# Tuning a minibinder against ribosomal protein uL24

The target is uL24, a protein of the large ribosomal subunit, from Moorella thermoacetica. The starting design is a helical, 68-residue minibinder rich in acidic side chains, and the model cannot place it on the target with any confidence. Every structure and binding outcome described here is computed rather than measured.

Target sequence: MATPRVHVKKGDTVMVITGKDAGKKGKVLSVEPARGRVVVEGVNIVKRHTRPTQKMPQGGIIEKEAPVASSNVMLFCNKCNRPTRIGRQILADGTKTRVCKKCGEVID

Starting design: GEEEFEVDEETIEDAITYAIEEGGEEDVIEIAATFYRMNPEAVEKVAKKFGFTEEQIRRIIALAEAES

In silico complex, binder last:
């Protein structure tokens, strides 16, 4: 039985389709294939308090994207201007590529 | 321009199909609830088309209300 994988890659444009960030569009910053999680620019922002340093004696608050489940995002097809399902196509040289299932545009 | 997409039946159908293929029943419920808050009439039509049970529909509505 195959291990689940993340169907989006770093650099893909995706849209959040569930949760309070639903409707946000952003680029995938990183993926965690073993956990099925992704980090998307501008999505699931969390705050951390930083310790004071010599250059910043009062410390500060850092906002950073936290991982979300890959099922919470869908690939966004810029040609269709909507979230879309990923299809797969085998090229003439035998390599597999991802395509927009709606319009057939190559994503890779 | 805002980064928005229109929430219509076709988009909702694709999103639910995606959740069924890639996730599971809980993901389907969560995704449907998100769209229910945006366009409840379209979600209801898609739910009938996909044969959702009344229990599944109640869970969708309850989750959509909880996230309000």
């Amino acid at each position: 039985m195959a291990t689940p994988r993340v169907h989006v890659k770093k650099g893909d444009t995706v849209m959040v389709i569930t949760g309070k960030d639903a409707g946000k569009k952003g680029k995938v910053l990183s993926v965690e294939p073993a956990r099925g999680r992704v980090v998307v620019e501008g999505v699931n922002i969390v705050k951390r308090h930083t310790r004071p340093t010599q250059k910043m004696p009062q410390g500060g608050i850092i906002e950073k994207e936290a991982p979300v489940a890959s099922s919470n995002v869908m690939l966004f097809c810029n040609k269709c201007n909507r979230p879309t399902r990923i299809g797969r196509q085998i090229l003439a040289d035998g390599t597999k590529t991802r395509v927009c299932k709606k319009c057939g545009e190559v994503i890779d | 321009g805002e980064e928005e997409f229109e929430v219509d039946e076709e988009t909702i159908e694709d999103a639910i199909t995606y959740a069924i293929e890639e996730g599971g029943e809980e993901d389907v419920i969560e995704i449907a609830a998100t769209f229910y808050r945006m366009n409840p009439e379209a979600v209801e039509k898609v739910a009938k088309k996909f044969g959702f049970t009344e229990e599944q529909i109640r869970r969708i509505i309850a989750l959509a209300e909880a996230e309000s």

Each trial makes substitutions in the running best and is judged against it.

## 1. T17S+Y18I+I60V

With T17S+Y18I+I60V, predicted binding is improved, and this design becomes the running best. The binder now has a defined position. In its first helix, Ile18 rests against the target's His7 and Met74, while Ser17 grazes target Arg85. Val60, in the fourth helix, makes no lasting contact.

A compact hydrophobic side chain plausibly suits the His7 and Met74 surface better than a bulky tyrosine, but the three substitutions arrive together and share the credit.

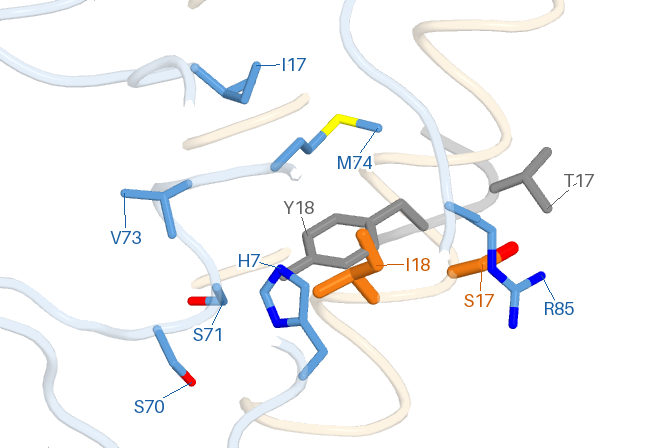
Y18I and T17S near target His7, Met74 and Arg85, with old side chains in gray, new ones in orange and target residues in blue. Here and below, any dashes link polar atoms that lie close in one sampled model; the text goes by what most predictions agree on, which may be fewer bonds.

## 2. S17E

S17E leaves predicted binding essentially unchanged, so Ser17 stays. The longer glutamate forms a salt bridge with target Arg85, and binder Asp8 gains another with target Lys102. Exposed charge pairs often repay little more than the cost of shedding water, which may be why these bring no benefit.

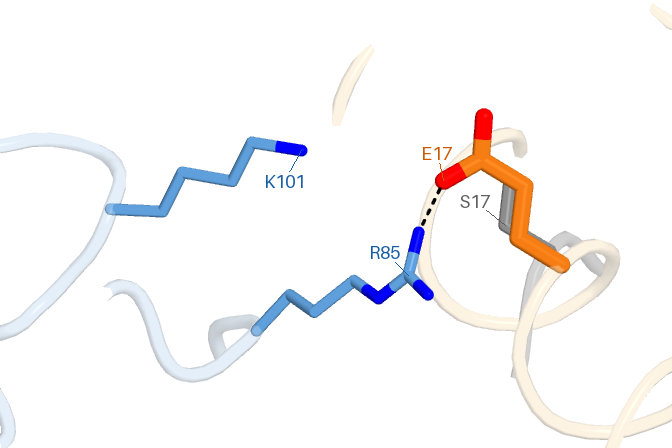
S17E beside target Arg85 and Lys101.

## 3. E2A+S17M+D27E

The combination E2A+S17M+D27E ranks about level with the running best and is not kept. Met17 lies against target Arg85, and Ala2, in the binder's opening loop, brushes target Gly23. In the second helix, Glu27 keeps its charge but trades aspartate's hydrogen bond to target Ser71 for a faint contact. Gains and losses may cancel, or each may matter little.

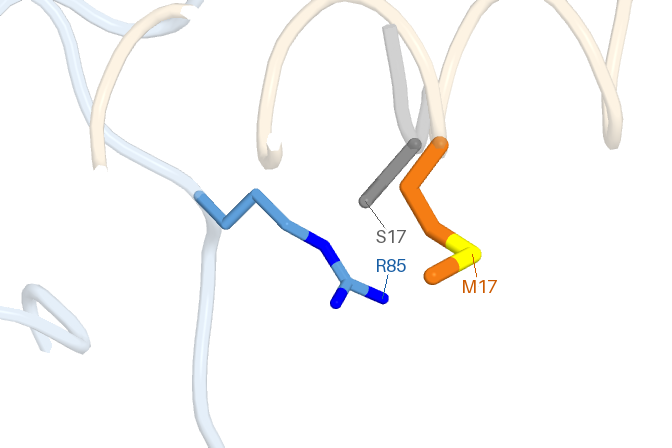
S17M beside target Arg85.

## 4. E10L

E10L is computed to be unfavorable. Glu10, in the first helix, sits against target Lys102, and with leucine there the binder has no reliable placement. An acidic side chain probably complements the positive lysine in a way that a hydrocarbon cannot.

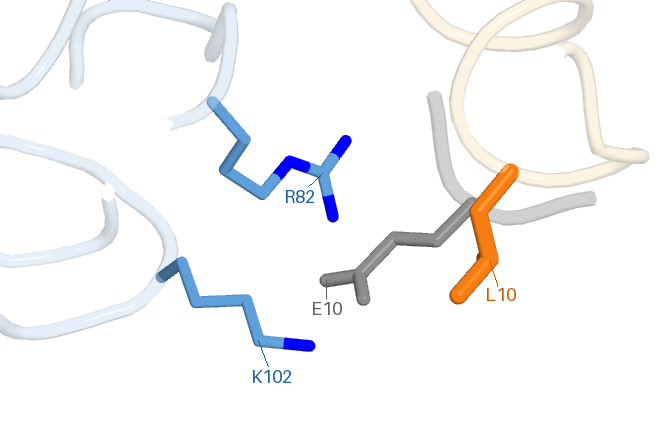
E10L near target Arg82 and Lys102.

## 5. I18Q

The design carrying I18Q ranks lower. Glutamine preserves isoleucine's contacts with target His7 and Met74, and adds hydrogen bonds to His7 and the backbone of target Val73. Elsewhere, binder Phe35 loses contact with target Ile17. The new bonds may not cover the cost of partly burying a polar amide and giving up that hydrophobic contact.

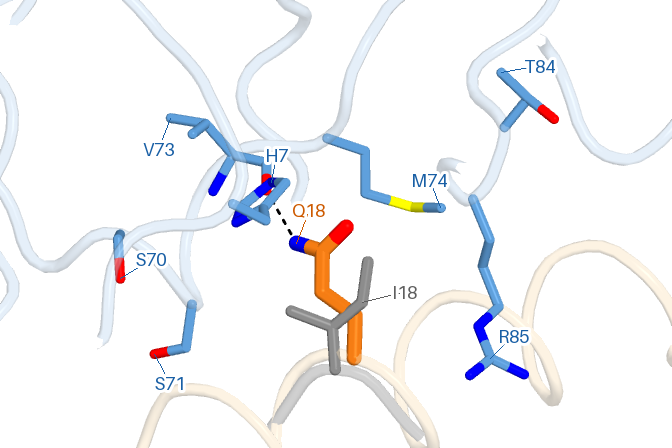
I18Q among target His7, Val73 and Met74.

## 6. E67R

After E67R, predicted binding is about the same, and the running best stands. Glu67, in the fourth helix, has no consistent partner, and arginine only just reaches target Thr18. Other contacts shift both ways: binder Thr11 gains a hydrogen bond to target Arg82, while binder Asp27 loses its bond to target Ser71. Position 67 seems peripheral.

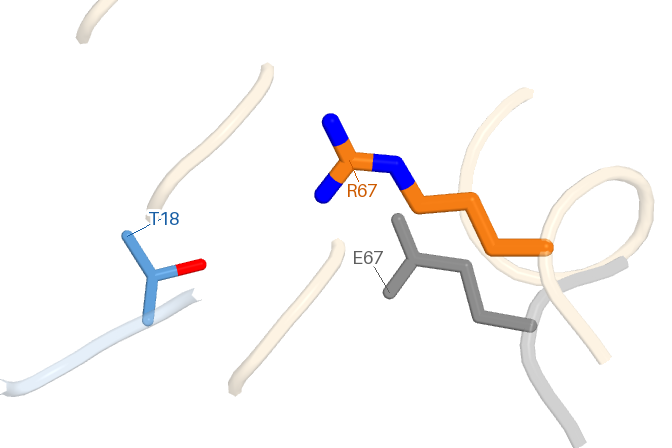
E67R near target Thr18.

## 7. E2P+F5Y

E2P+F5Y ranks far higher and becomes the running best. Both positions lie in the opening loop, where neither Glu2 nor Pro2 engages the target steadily. Tyr5 retains phenylalanine's contacts with target Met15 and Pro83 but leaves Gly23. In the second helix, Glu30 now meets target Thr18, and Ile31 parts from target Ser71.

These contacts do not readily explain so large a gain. Proline may stiffen the loop, and tyrosine's hydroxyl may suit a partly exposed site, but neither substitution is tested alone.

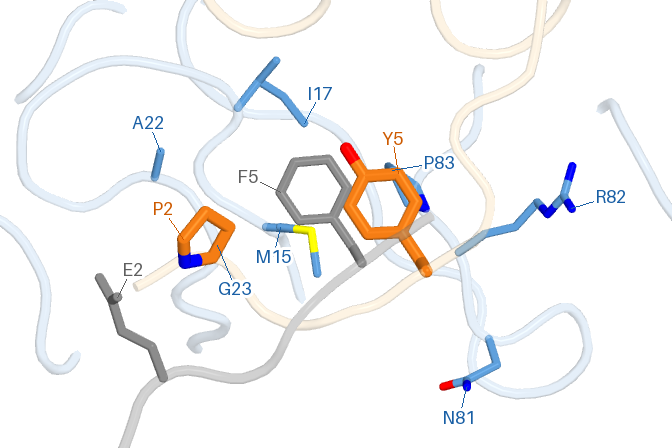
F5Y and E2P, with target Met15, Gly23, Arg82 and Pro83.

## 8. E3N

E3N is computed to be slightly favorable and is carried forward. Glu3 lies against target Gly23, whereas asparagine at this loop position finds no regular partner. No new contact accounts for the small improvement.

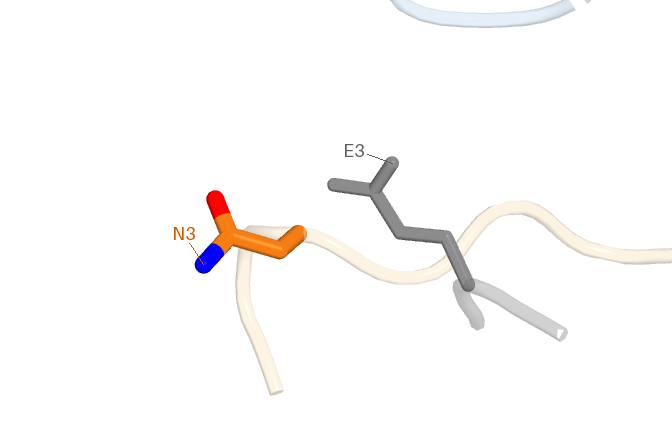
E3N, with the old binder laid onto the new pose and no target residue close enough to draw.

## 9. D27N

By the model, D27N makes the design far less likely to bind. In the running best, Asp27 only skims target Ser71, while asparagine hydrogen-bonds to it. Farther away, however, binder Tyr5 slips from target Arg82 and Pro83 toward Ala22 and Gly23, and binder Asp8 loses its salt bridge to Arg82.

Since glutamate is tolerated here in trial 3, the negative charge may matter more than the hydrogen bond, perhaps by helping to orient the binder on this basic target.

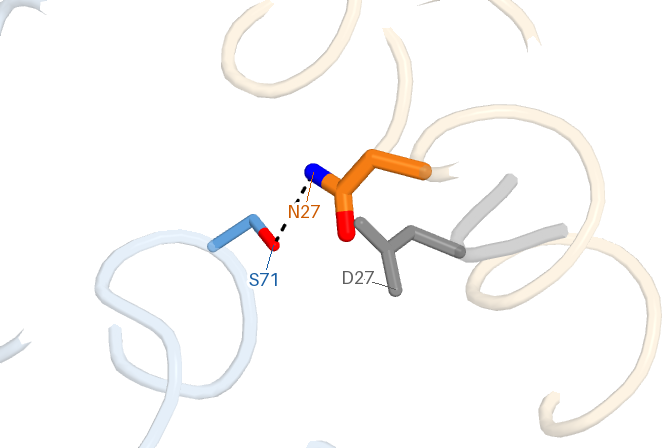
D27N beside target Ser71.

## 10. E6I+I31V+T53S

With E6I+I31V+T53S, predicted binding is greatly reduced. In the opening loop, Ile6 leans on target Arg82 more than glutamate does, while binder Tyr5 loses contact with that arginine. Val31 still meets target Thr18, and loop position 53 remains without a steady partner. A disturbed Tyr5 or thinner packing at position 31 could be responsible, but the effects cannot be separated.

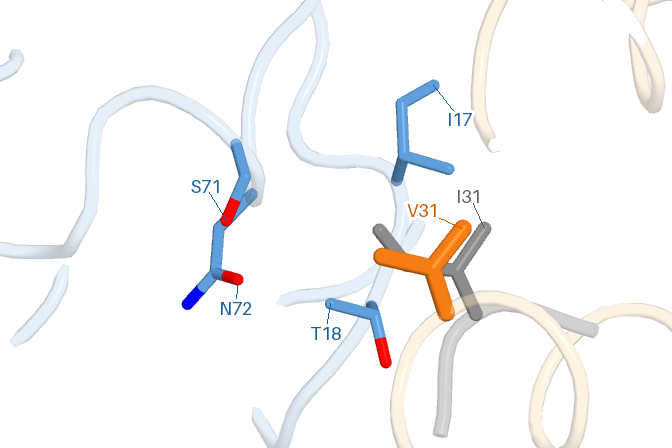
I31V among target Ile17, Thr18, Ser71 and Asn72.

## 11. T34D

T34D is computed to be strongly unfavorable. Thr34, in the second helix, both nestles against target Thr18 and hydrogen-bonds to it. With aspartate, the model finds no dependable arrangement for the pair. Threonine offers a methyl group and a hydroxyl that can donate a hydrogen bond, and the site probably misses both.

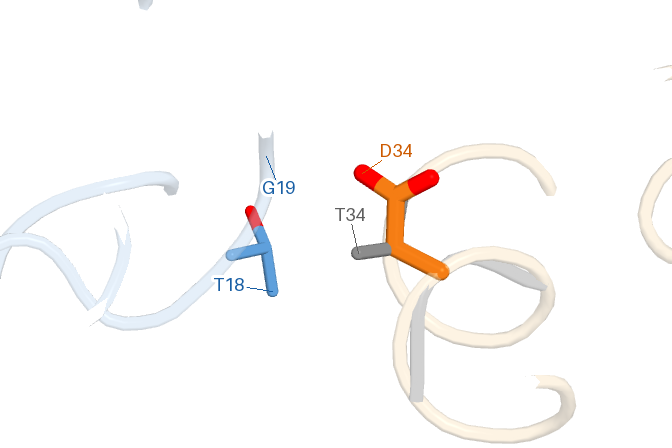
T34D near target Thr18 and Gly19, with the old binder laid onto the new pose.

## 12. Y5L+T11E+I31Y

Y5L+T11E+I31Y ranks far lower. In the running best, Tyr5 covers target Met15, Arg82 and Pro83, Thr11 in the first helix hydrogen-bonds to target Lys102, and Ile31 adjoins target Thr18. With all three replaced, the binder's placement becomes uncertain. A missing ring, a lost hydroxyl or crowding at position 31 might each contribute.

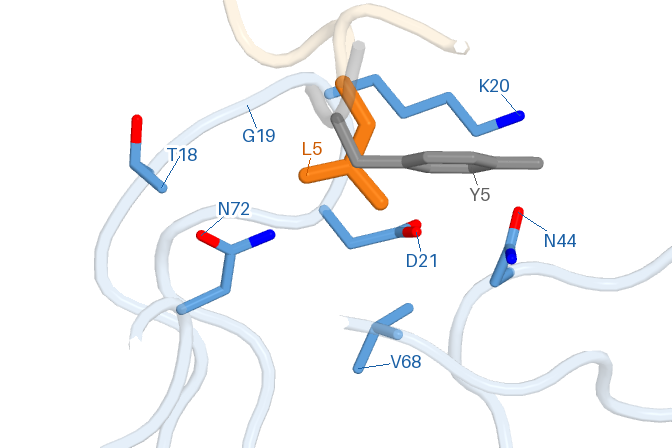
Y5L with target Thr18, Gly19, Lys20 and Asp21, the old binder laid onto the new pose.

## 13. Y5I+E10D

Predicted binding is sharply reduced by Y5I+E10D. Ile5 keeps target Met15 but exchanges Arg82 and Pro83 for Ile17 and Gly23. Asp10, one carbon shorter than glutamate, scarcely reaches target Lys102. The result fits a need for a ring at position 5, for reach as well as charge at position 10, or both.

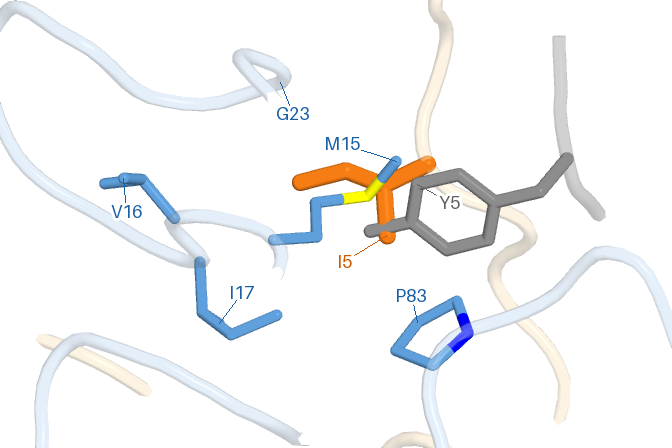
Y5I among target Met15, Ile17, Gly23 and Pro83, with the old binder laid onto the new pose.

## 14. A19D

A19D leaves the design much less likely to bind, by the model. Ala19, in the first helix, has only a glancing contact with target Ser71, yet the aspartate variant cannot be placed with confidence. That contact explains little. A charge here may instead disturb the binder's own helix packing.

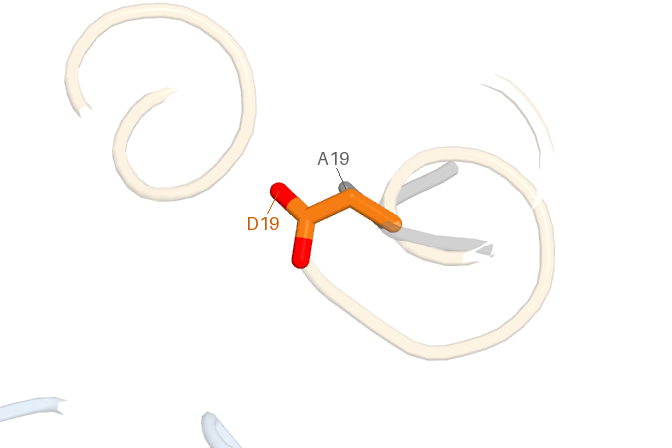
A19D, with the old binder laid onto the new pose and no target residue near enough to show.

## What this target wants from a binder

The overall best is the design from trial 8, carrying E2P+E3N+F5Y+T17S+Y18I+I60V. It ranks far higher than the start, and its predicted interface is moderately confident.

Final design: GPNEYEVDEETIEDAISIAIEEGGEEDVIEIAATFYRMNPEAVEKVAKKFGFTEEQIRRVIALAEAES

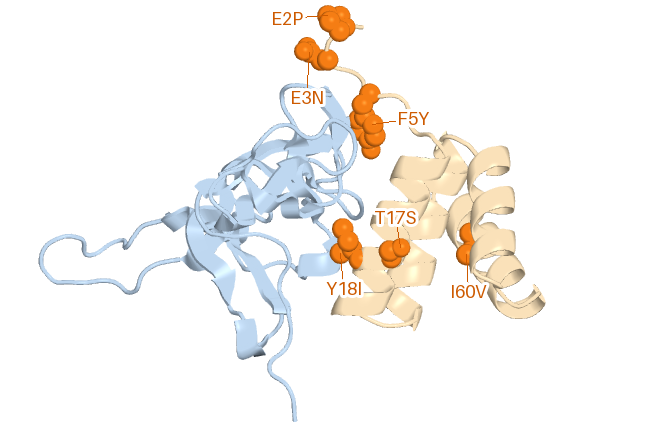
The whole final complex, with the target in pale blue, the binder in pale orange and side chains that differ from the start as orange spheres.

The predictions favor an aromatic ring at binder position 5, across target Met15, Arg82 and Pro83, and a compact hydrophobic residue at 18, against target His7 and Met74. In the second helix, they favor keeping Thr34, which joins Glu30 and Ile31 around target Thr18, while binder Phe35 meets target Ile17.

Acidic and polar binder residues complete the modelled interface. Asp8 pairs with target Arg82, Glu10 and Thr11 meet target Lys102, and Asp14 and Glu21 engage target Arg85. Glu22 hydrogen-bonds to target His7 and Ser70. Of this group, only Glu10 is tested alone.

The predictions argue against making position 10 hydrophobic, putting an amide at 18, neutralizing 27, or placing aspartate at 19 or 34. Positions 17 and 67 look more forgiving. An extra hydrogen bond or salt bridge does not by itself promise better predicted binding, especially when existing contacts are lost along the way.